Scientist: The target is UPF0102 protein DCW38_05820, from Bacteria candidate phyla.

Target sequence: MSTKTIGDKGENDASLFLKKRGFFVLERNFRAGRGGEIDIVCRKEETIVFVEVKLRKSFTKGNPRESVTSFKIKRMIFAAKCYLNIHREFSDMNYRFDFIGISYDKDTPKIDYIENIIESSEF

Starting minibinder: QREIDFDGGSREDLLKYYIELFGLLFEDFIKELAKAGPEDREEIIQEYHEDFIEIAQSFIEVLQQ

This is the structural model for those sequences.
């Protein structure tokens, strides 16, 4: 099974996880040229949520939040600003950044969901 | 997936952006190596390898505009 196919399964499971929790998925794999990217853009009520999805080899140790590096945060912020500039209909909405870490026990996903991984002051 | 046009500022602003990205990537890479045991180092190098190449290519593309 290719790395691409495994990554697609992880994003599909993350998308399903979000939908079950009342989020509406707006876009997947949004790219701001080569400057940044967002794995999933979704909304719930008046909040736009930009989601990073990370496929993990193991769910046993480590703080999953440590998987979101300053490099990835800067790329996410770049891409989110681009997305909001294009979708000006969302200008009055709140927005935040969330993280989903996924690992598999055989075919069963184990999900770590972390809300608000980027402080608003970092904008 | 849709690629959306970005009004990302001047060429100079993009160059500064990529310079800062490279610094952040390098710092994260060194921190991960310092935490890693010997058996994990090659894997960490491979994980960061793609990101280093992508940033370098992006930076060069901006320079060539």
């Amino acid at each position: 099974m290719s790395t691409k196919t495994i990554g697609d399964k992880g994003e599909n499971d993350a998308s399903l996880f979000l939908k079950k929790r009342g989020f509406f998925v707006l876009e997947r794999n949004f790219r701001a040229g080569r400057g940044g990217e967002i794995d999933i853009v979704c909304r719930k009520e008046e909040t736009i949520v930009f989601v990073e999805v990370k496929l993990r080899k193991s769910f046993t140790k480590g703080n999953p939040r440590e998987s979101v590096t300053s490099f990835k945060i800067k790329r996410m912020i770049f891409a989110a600003k681009c997305y909001l500039n294009i979708h000006r209909e969302f200008s009055d909405m709140n927005y935040r950044f969330d993280f989903i870490g996924i690992s598999y026990d055989k075919d069963t996903p184990k999900i770590d969901y972390i809300e608000n991984i980027i402080e608003s002051s970092e904008f | 997936q849709r690629e959306i046009d970005f009004d990302g500022g001047s060429r100079e602003d993009l160059l500064k952006y990529y310079i800062e990205l490279f610094g952040l990537l390098f710092e994260d890479f060194i921190k991960e190596l310092a935490k890693a045991g010997p058996e994990d180092r090659e894997e960490i190098i491979q994980e960061y390898h793609e990101d280093f190449i992508e940033i370098a290519q992006s930076f060069i593309e901006v320079l060539q505009q």

Every structure and effect discussed here is predicted, and none is measured.

The first trial changes the binder's aspartate 7 to proline, glutamine 57 to leucine and leucine 63 to alanine. Only Gln57 reaches the target, grazing its Arg34. Is this variant predicted to improve on the start?

Colleague: Yes, and it becomes the current lead. The binder shifts, and Pro7 in its loop rests against target Phe78 and Lys81, while Leu57 and Ala63 make no lasting contact. The added packing may outweigh lost salt bridges to target Lys57 and Arg75, though no mutation is tested alone.

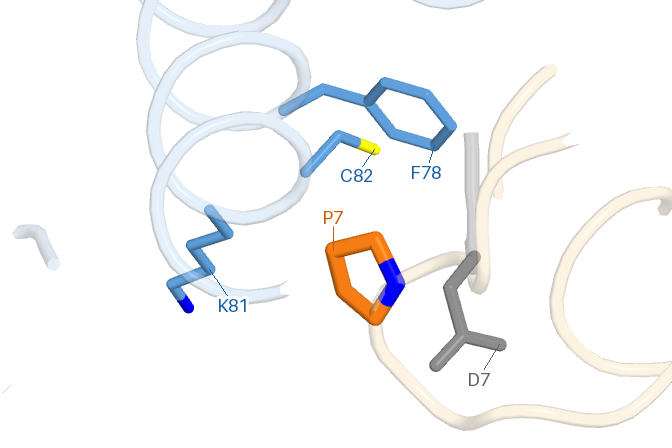
Aspartate 7 to proline near target Phe78, Lys81 and Cys82, with the old binder overlaid on the new pose (old side chain gray, new orange, target blue). Only one of the repeated predictions is pictured each time, with dashes for its possible hydrogen bonds; only those that persist from model to model count as bonds in the text.

Scientist: Next come proline 7 to isoleucine and leucine 21 to glutamate. Pro7 touches target Phe78 and Lys81; Leu21, in the binder's first helix, touches target Phe71, Lys74 and Arg75. Should I expect binding to change?

Colleague: Yes, much for the worse, with no reliable complex predicted. Burying a charge against target Phe71 is probably costly, although Ile7 may contribute.

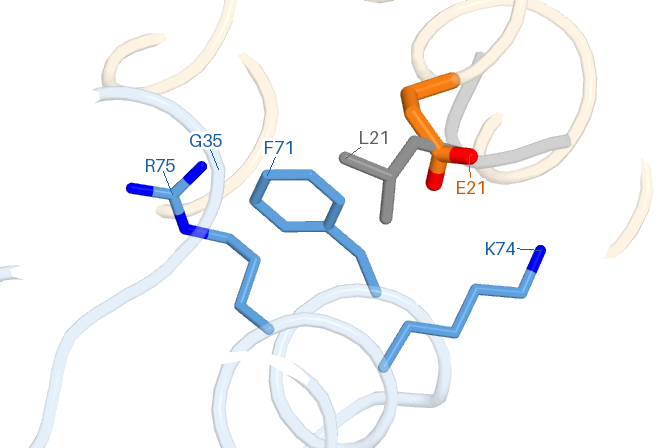
Leucine 21 to glutamate, with target Phe71, Lys74 and Arg75.

Scientist: Take isoleucine 4 to valine, tyrosine 18 to isoleucine and leucine 21 to isoleucine. Ile4 has no stable partner, Tyr18 meets target Gly35, and Leu21 spans target Phe71, Lys74 and Arg75. Would dropping this variant mean missing a better binder?

Colleague: No, predicted binding declines. In a shifted pose, Val4 reaches target Ala32, Cys82 and Ile86, but Ile18 loses contact and Ile21 keeps only target Phe71. Side-chain shape seems to matter along this helix, beyond simple hydrophobicity.

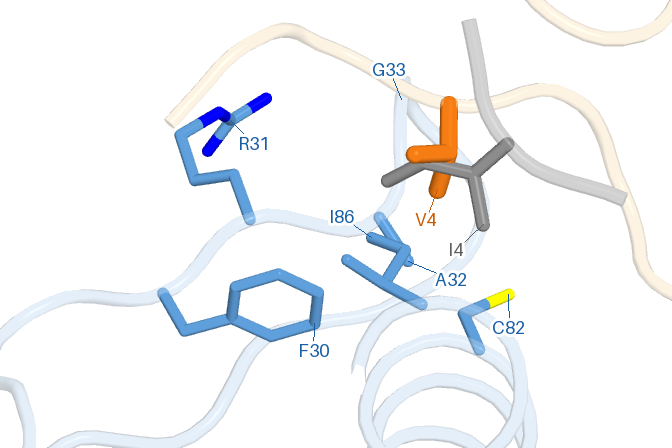
Isoleucine 4 to valine, with target Ala32, Cys82 and Ile86.

Scientist: What about phenylalanine 6 to valine, leucine 25 to isoleucine and glutamate 54 to histidine? Phe6 touches target Phe78 and Cys82, Leu25 touches target Phe71, and Glu54 pairs with target Arg34. Tighter or looser than the current lead?

Colleague: Far looser in the prediction, which finds no dependable binding mode. Losing an aromatic ring and a salt bridge together could explain it.

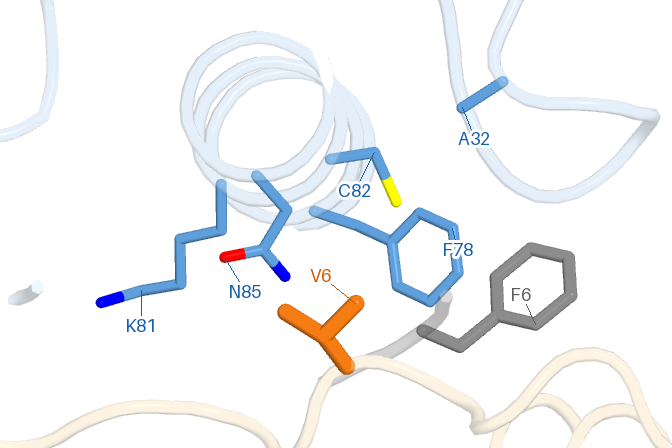
Phenylalanine 6 to valine, with target Phe78, Lys81 and Cys82.

Scientist: Now proline 7 to tryptophan and tyrosine 17 to serine. Pro7 lies against target Phe78 and Lys81. Tyr17 hydrogen-bonds to the target's Gly35 backbone and contacts its Lys74 and Phe78. Tell me whether binding is affected.

Colleague: It seems so: predicted binding weakens sharply, and the binder's placement is uncertain. Serine is probably too short to bridge those target residues, and tryptophan may fit the loop poorly.

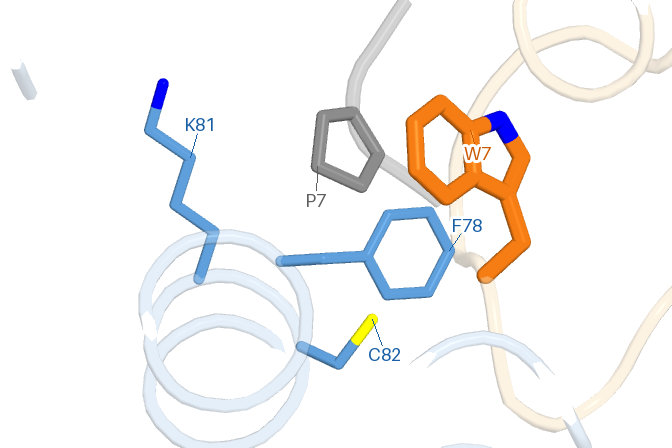
Proline 7 to tryptophan, overlaid on the earlier pose, with target Phe78, Lys81 and Cys82.

Scientist: This trial has leucine 25 to alanine and alanine 34 to serine. Leu25 leans on target Phe71, while binder Ala34 has no regular contact. Is it a predicted improvement?

Colleague: No, a step backward. Ala25 still touches target Phe71 but presumably covers less of the ring. Ser34 stays uninvolved, and binder Glu20 loses its packing against target Lys74.

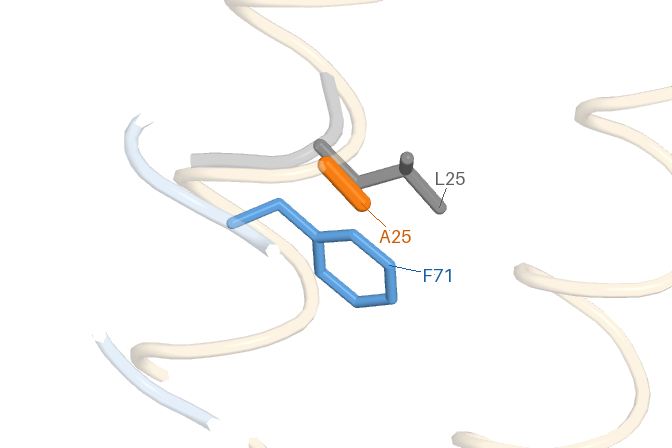
Leucine 25 to alanine, with target Phe71.

Scientist: Consider phenylalanine 6 to tyrosine and aspartate 28 to glutamate. Phe6 contacts target Phe78 and Cys82, and Asp28, in the first helix, hydrogen-bonds to target Thr69. Should I expect binding to stay as it is?

Colleague: Expect a change for the better, making this the current lead. The pose shifts, with Tyr6 on target Phe78 and Glu28 still bonded to target Thr69. The longer acid may reach more comfortably, but these similar contacts don't explain the gain.

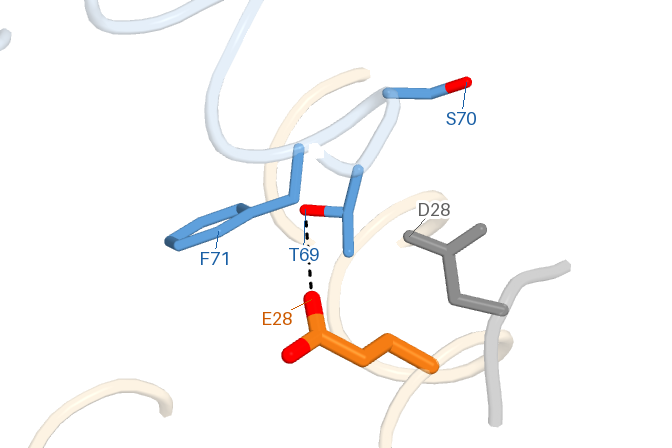
Aspartate 28 to glutamate, with target Thr69, Ser70 and Phe71.

Scientist: Then leucine 24 to asparagine and glutamate 28 to alanine. Leu24 covers target Ser70, Phe71 and Lys74, and Glu28 bonds to target Thr69. If I drop this variant, do I miss a better binder?

Colleague: No, computed binding falls steeply. Asn24 no longer reaches target Lys74, and Ala28 touches target Thr69 without the hydrogen bond. Both nonpolar packing and a polar anchor probably suffer.

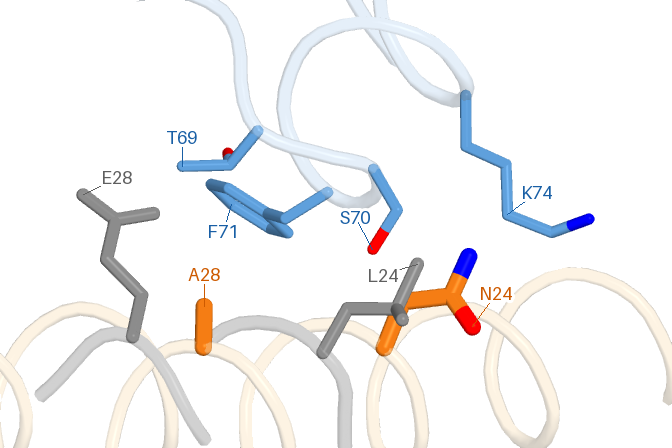
Leucine 24 to asparagine and glutamate 28 to alanine, with target Thr69, Phe71 and Lys74.

Scientist: Next are proline 7 to tyrosine and tyrosine 17 to valine. Both original residues touch target Phe78, and Tyr17 also holds target Gly35 and Lys74. Is the variant tighter or looser?

Colleague: Much looser, as modelled. The binder shifts, and Tyr7 meets target Phe78 and Cys82, while Val17 retains only target Phe78. New loop contacts apparently cannot replace the reach and hydrogen bond of Tyr17.

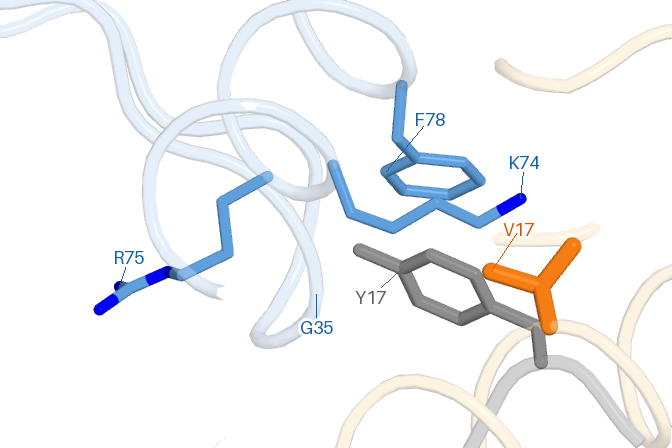
Tyrosine 17 to valine, with target Gly35, Lys74 and Phe78.

Scientist: Take tyrosine 17 to arginine and glutamate 61 to lysine. Tyr17 bridges target Gly35 and Phe78; Glu61, in the second helix, forms a salt bridge with target Arg34. Does this affect binding?

Colleague: It appears to: predicted binding is far weaker, without a trustworthy pose. Both mutations put positive charge near the target's Lys74 or Arg34, so repulsion is plausible.

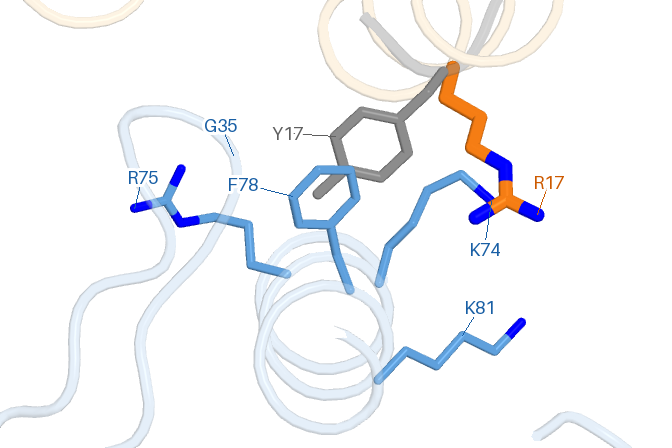
Tyrosine 17 to arginine, overlaid on the earlier pose, with target Gly35, Lys74 and Phe78.

Scientist: Now tyrosine 17 to glutamine and serine 58 to glutamate. Tyr17 makes that same bridge, and Ser58 sits against target Arg34. Is this predicted to improve on the current lead?

Colleague: No, it is a large step backward, and the contacts are too uncertain to read. Glutamine can hydrogen-bond but lacks the ring, which may matter; Glu58 could also be responsible.

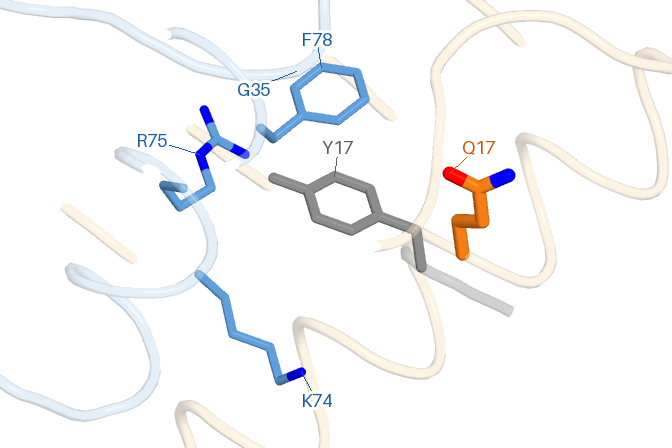
Tyrosine 17 to glutamine, with target Gly35, Lys74 and Phe78.

Scientist: What of leucine 24 to valine and glutamate 28 to serine? Leu24 contacts target Ser70, Phe71 and Lys74, and Glu28 holds target Thr69. Should I expect a change?

Colleague: Yes, a predicted change for the worse. Val24 keeps target Ser70 and Phe71 but loses Lys74, and Ser28 has no lasting partner. Both replacements seem too short.

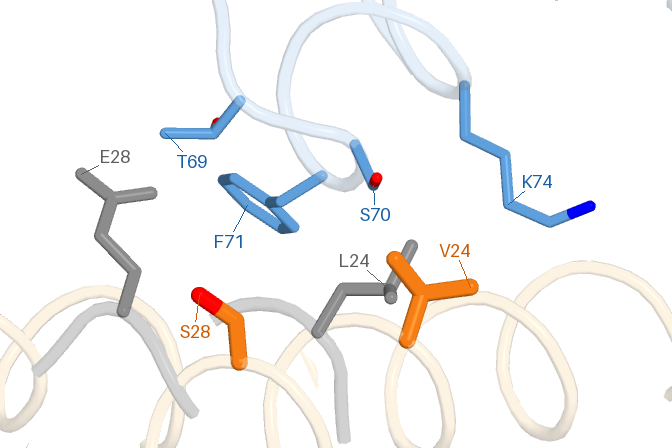
Leucine 24 to valine and glutamate 28 to serine, with target Thr69, Phe71 and Lys74.

Scientist: Here are leucine 14 to isoleucine, leucine 24 to tryptophan and glutamate 28 to histidine. The originals meet the target at Phe78, around Phe71 and at Thr69, respectively. Would skipping this variant cost me a better binder?

Colleague: No, expected binding drops greatly, and no convincing complex emerges. Tryptophan may be too bulky for the leucine's space, but the three effects cannot be separated.

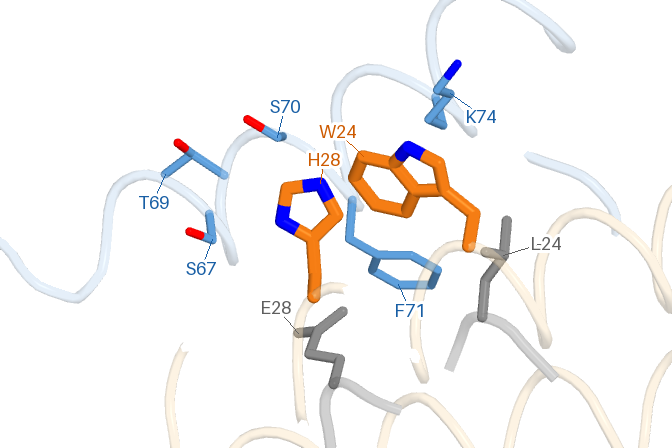
Leucine 24 to tryptophan and glutamate 28 to histidine, with target Thr69, Ser70 and Phe71.

Scientist: Then isoleucine 4 to leucine, glutamate 20 to leucine and leucine 25 to methionine. Ile4 lacks a consistent contact, Glu20 pairs with target Lys74, and Leu25 touches target Phe71. Tighter or looser?

Colleague: Far looser by prediction, with the binder's position unresolved. Leucine cannot form the salt bridge to target Lys74, which is one likely cost.

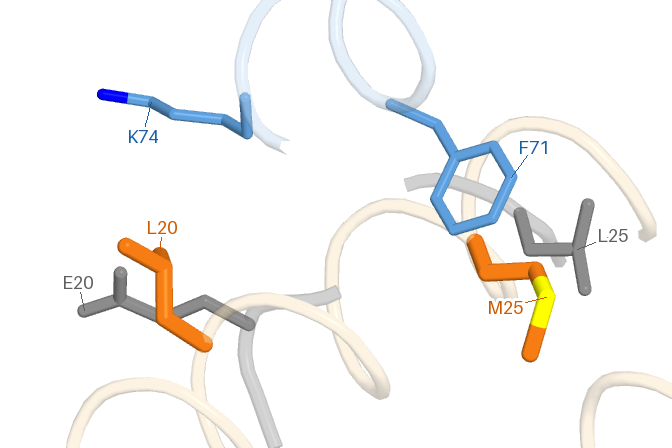
Glutamate 20 to leucine and leucine 25 to methionine, with target Phe71 and Lys74.

Scientist: Consider aspartate 5 to glutamate, leucine 21 to glutamine and leucine 24 to glutamine. Asp5 brushes target Cys82, and both leucines lie against target Phe71 and Lys74. Tell me whether binding responds.

Colleague: It seems to: modelled binding weakens greatly, in a different pose. Glu5 has no stable contact, and both glutamines hydrogen-bond to target Lys74. Those bonds probably don't repay the loss of nonpolar surface.

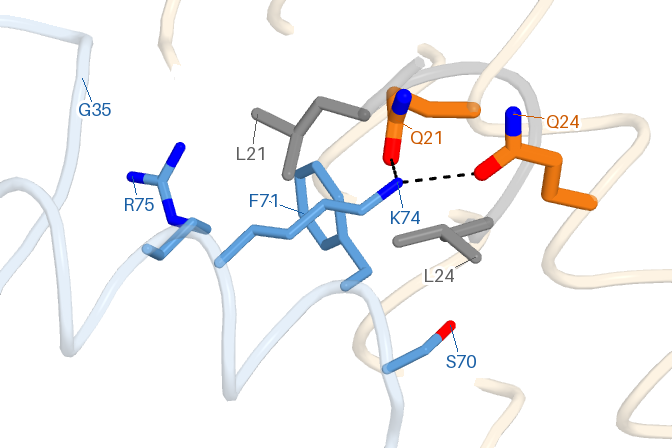
Leucines 21 and 24 to glutamine, with target Phe71, Lys74 and Arg75.

Scientist: Now isoleucine 4 to valine, tyrosine 6 to phenylalanine and leucine 25 to histidine. Ile4 has no settled partner, Tyr6 touches target Phe78, and Leu25 touches target Phe71. Is an improvement predicted?

Colleague: No, a step backward. Val4 gains target Ala32, Cys82 and Ile86, and Phe6 and His25 keep their predecessors' partners. However, binder Pro7 leaves target Phe78, and polar histidine may suit target Phe71 less well than leucine.

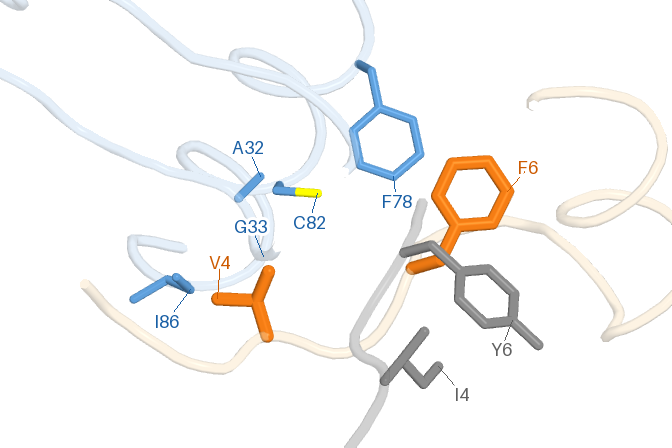
Isoleucine 4 to valine and tyrosine 6 to phenylalanine near target Ala32, Phe78 and Cys82, with the old binder overlaid on the new pose.

Scientist: This trial pairs leucine 25 to alanine with glutamate 28 to leucine. Leu25 rests on target Phe71, and Glu28 bonds to target Thr69. Should I expect binding to hold or change?

Colleague: Expect it to be much worse. Both new residues touch target Phe71, and Leu28 also meets target Thr69, but without a hydrogen bond. That loss probably compounds the smaller surface of Ala25.

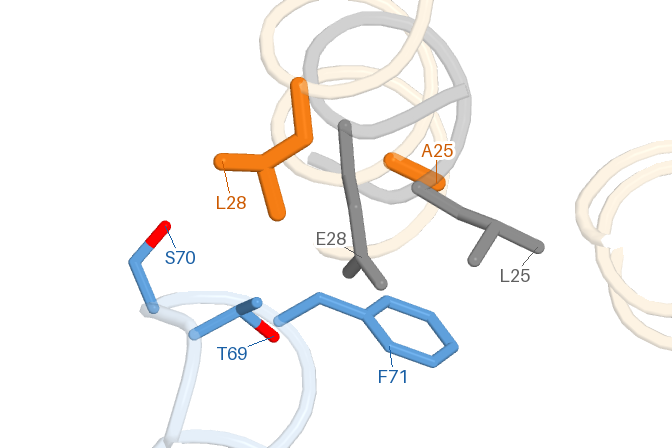
Glutamate 28 to leucine and leucine 25 to alanine, with target Thr69, Ser70 and Phe71.

Scientist: Next, tyrosine 18 to tryptophan and serine 58 to aspartate. Tyr18 contacts target Gly35, and Ser58 contacts target Arg34. Would leaving this out mean missing a better binder?

Colleague: No, predicted binding declines sharply. The pose shifts, Trp18 touches target Arg34 and Gly35, and Asp58 gains a salt bridge to that arginine. These contacts look favorable and don't explain the result.

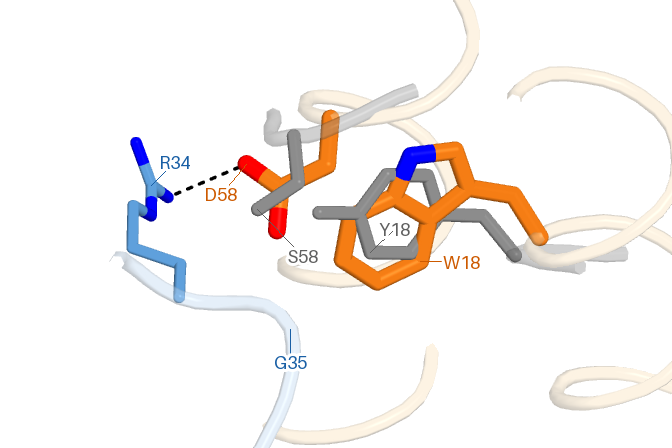
Tyrosine 18 to tryptophan and serine 58 to aspartate, with target Arg34 and Gly35.

Scientist: Take glutamine 1 to serine and serine 58 to glycine. Gln1 makes no sustained contact, while Ser58 lies against target Arg34. Tighter or looser than the current lead?

Colleague: Tighter, as predicted, so both are kept. Ser1 stays uninvolved and Gly58 only grazes target Arg34. Elsewhere, binder Tyr18 gains target Arg34, binder Asp51 meets target Phe71, and binder Glu54 pairs with target Arg31. Removing the side chain may let neighbors settle closer, though neither mutation is isolated.

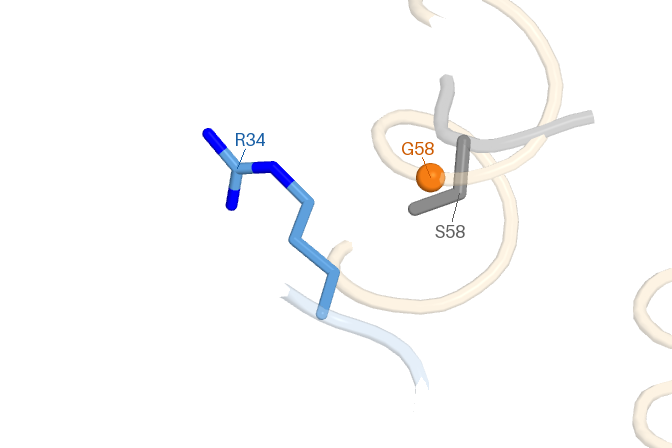
Serine 58 to glycine, with target Arg34.

Scientist: Which design is best overall?

Colleague: That one, predicted to bind far better than the start, with a confidently modelled interface. It carries Ser1, Tyr6, Pro7, Glu28, Leu57, Gly58 and Ala63.

Final sequence: SREIDYPGGSREDLLKYYIELFGLLFEEFIKELAKAGPEDREEIIQEYHEDFIEIALGFIEVAQQ

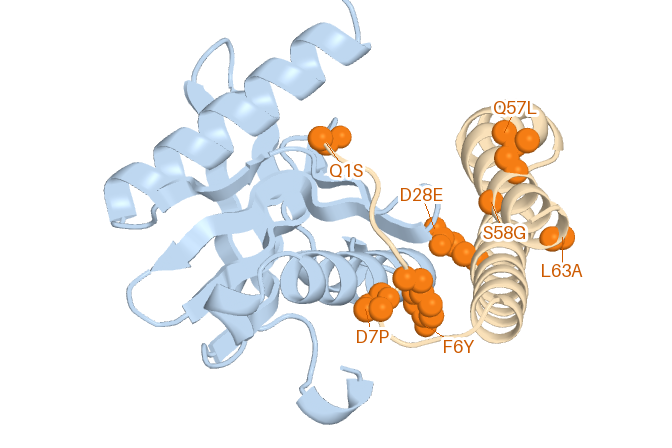
The final complex, with the target pale blue, the binder pale orange and side chains that differ from the start as orange spheres.

Scientist: So what does this target want from a binder?

Colleague: Mutations come in groups, so each preference is an inference. The predictions favor nonpolar cover for the target's Phe71 and Phe78. Binder Leu21, Leu24, Leu25 and Ile55 surround the first, and binder Tyr6, Leu14 and Tyr17 meet the second, with Pro7 nearby. Binder Tyr17 and Tyr18 also hydrogen-bond to the target's Gly35 backbone.

Around that core, they favor acids: binder Glu20 for target Lys74, Glu28 for target Thr69, Glu54 for target Arg31 and Arg34, and Glu61 for target Arg34. Binder position 58 seems best kept tiny, since variants with either acid there fare badly.

They disfavor replacing Tyr17, making the central leucines polar, smaller or bulkier, giving up the hydrogen bond at binder position 28, and bringing positive charge toward the target's lysines and arginines.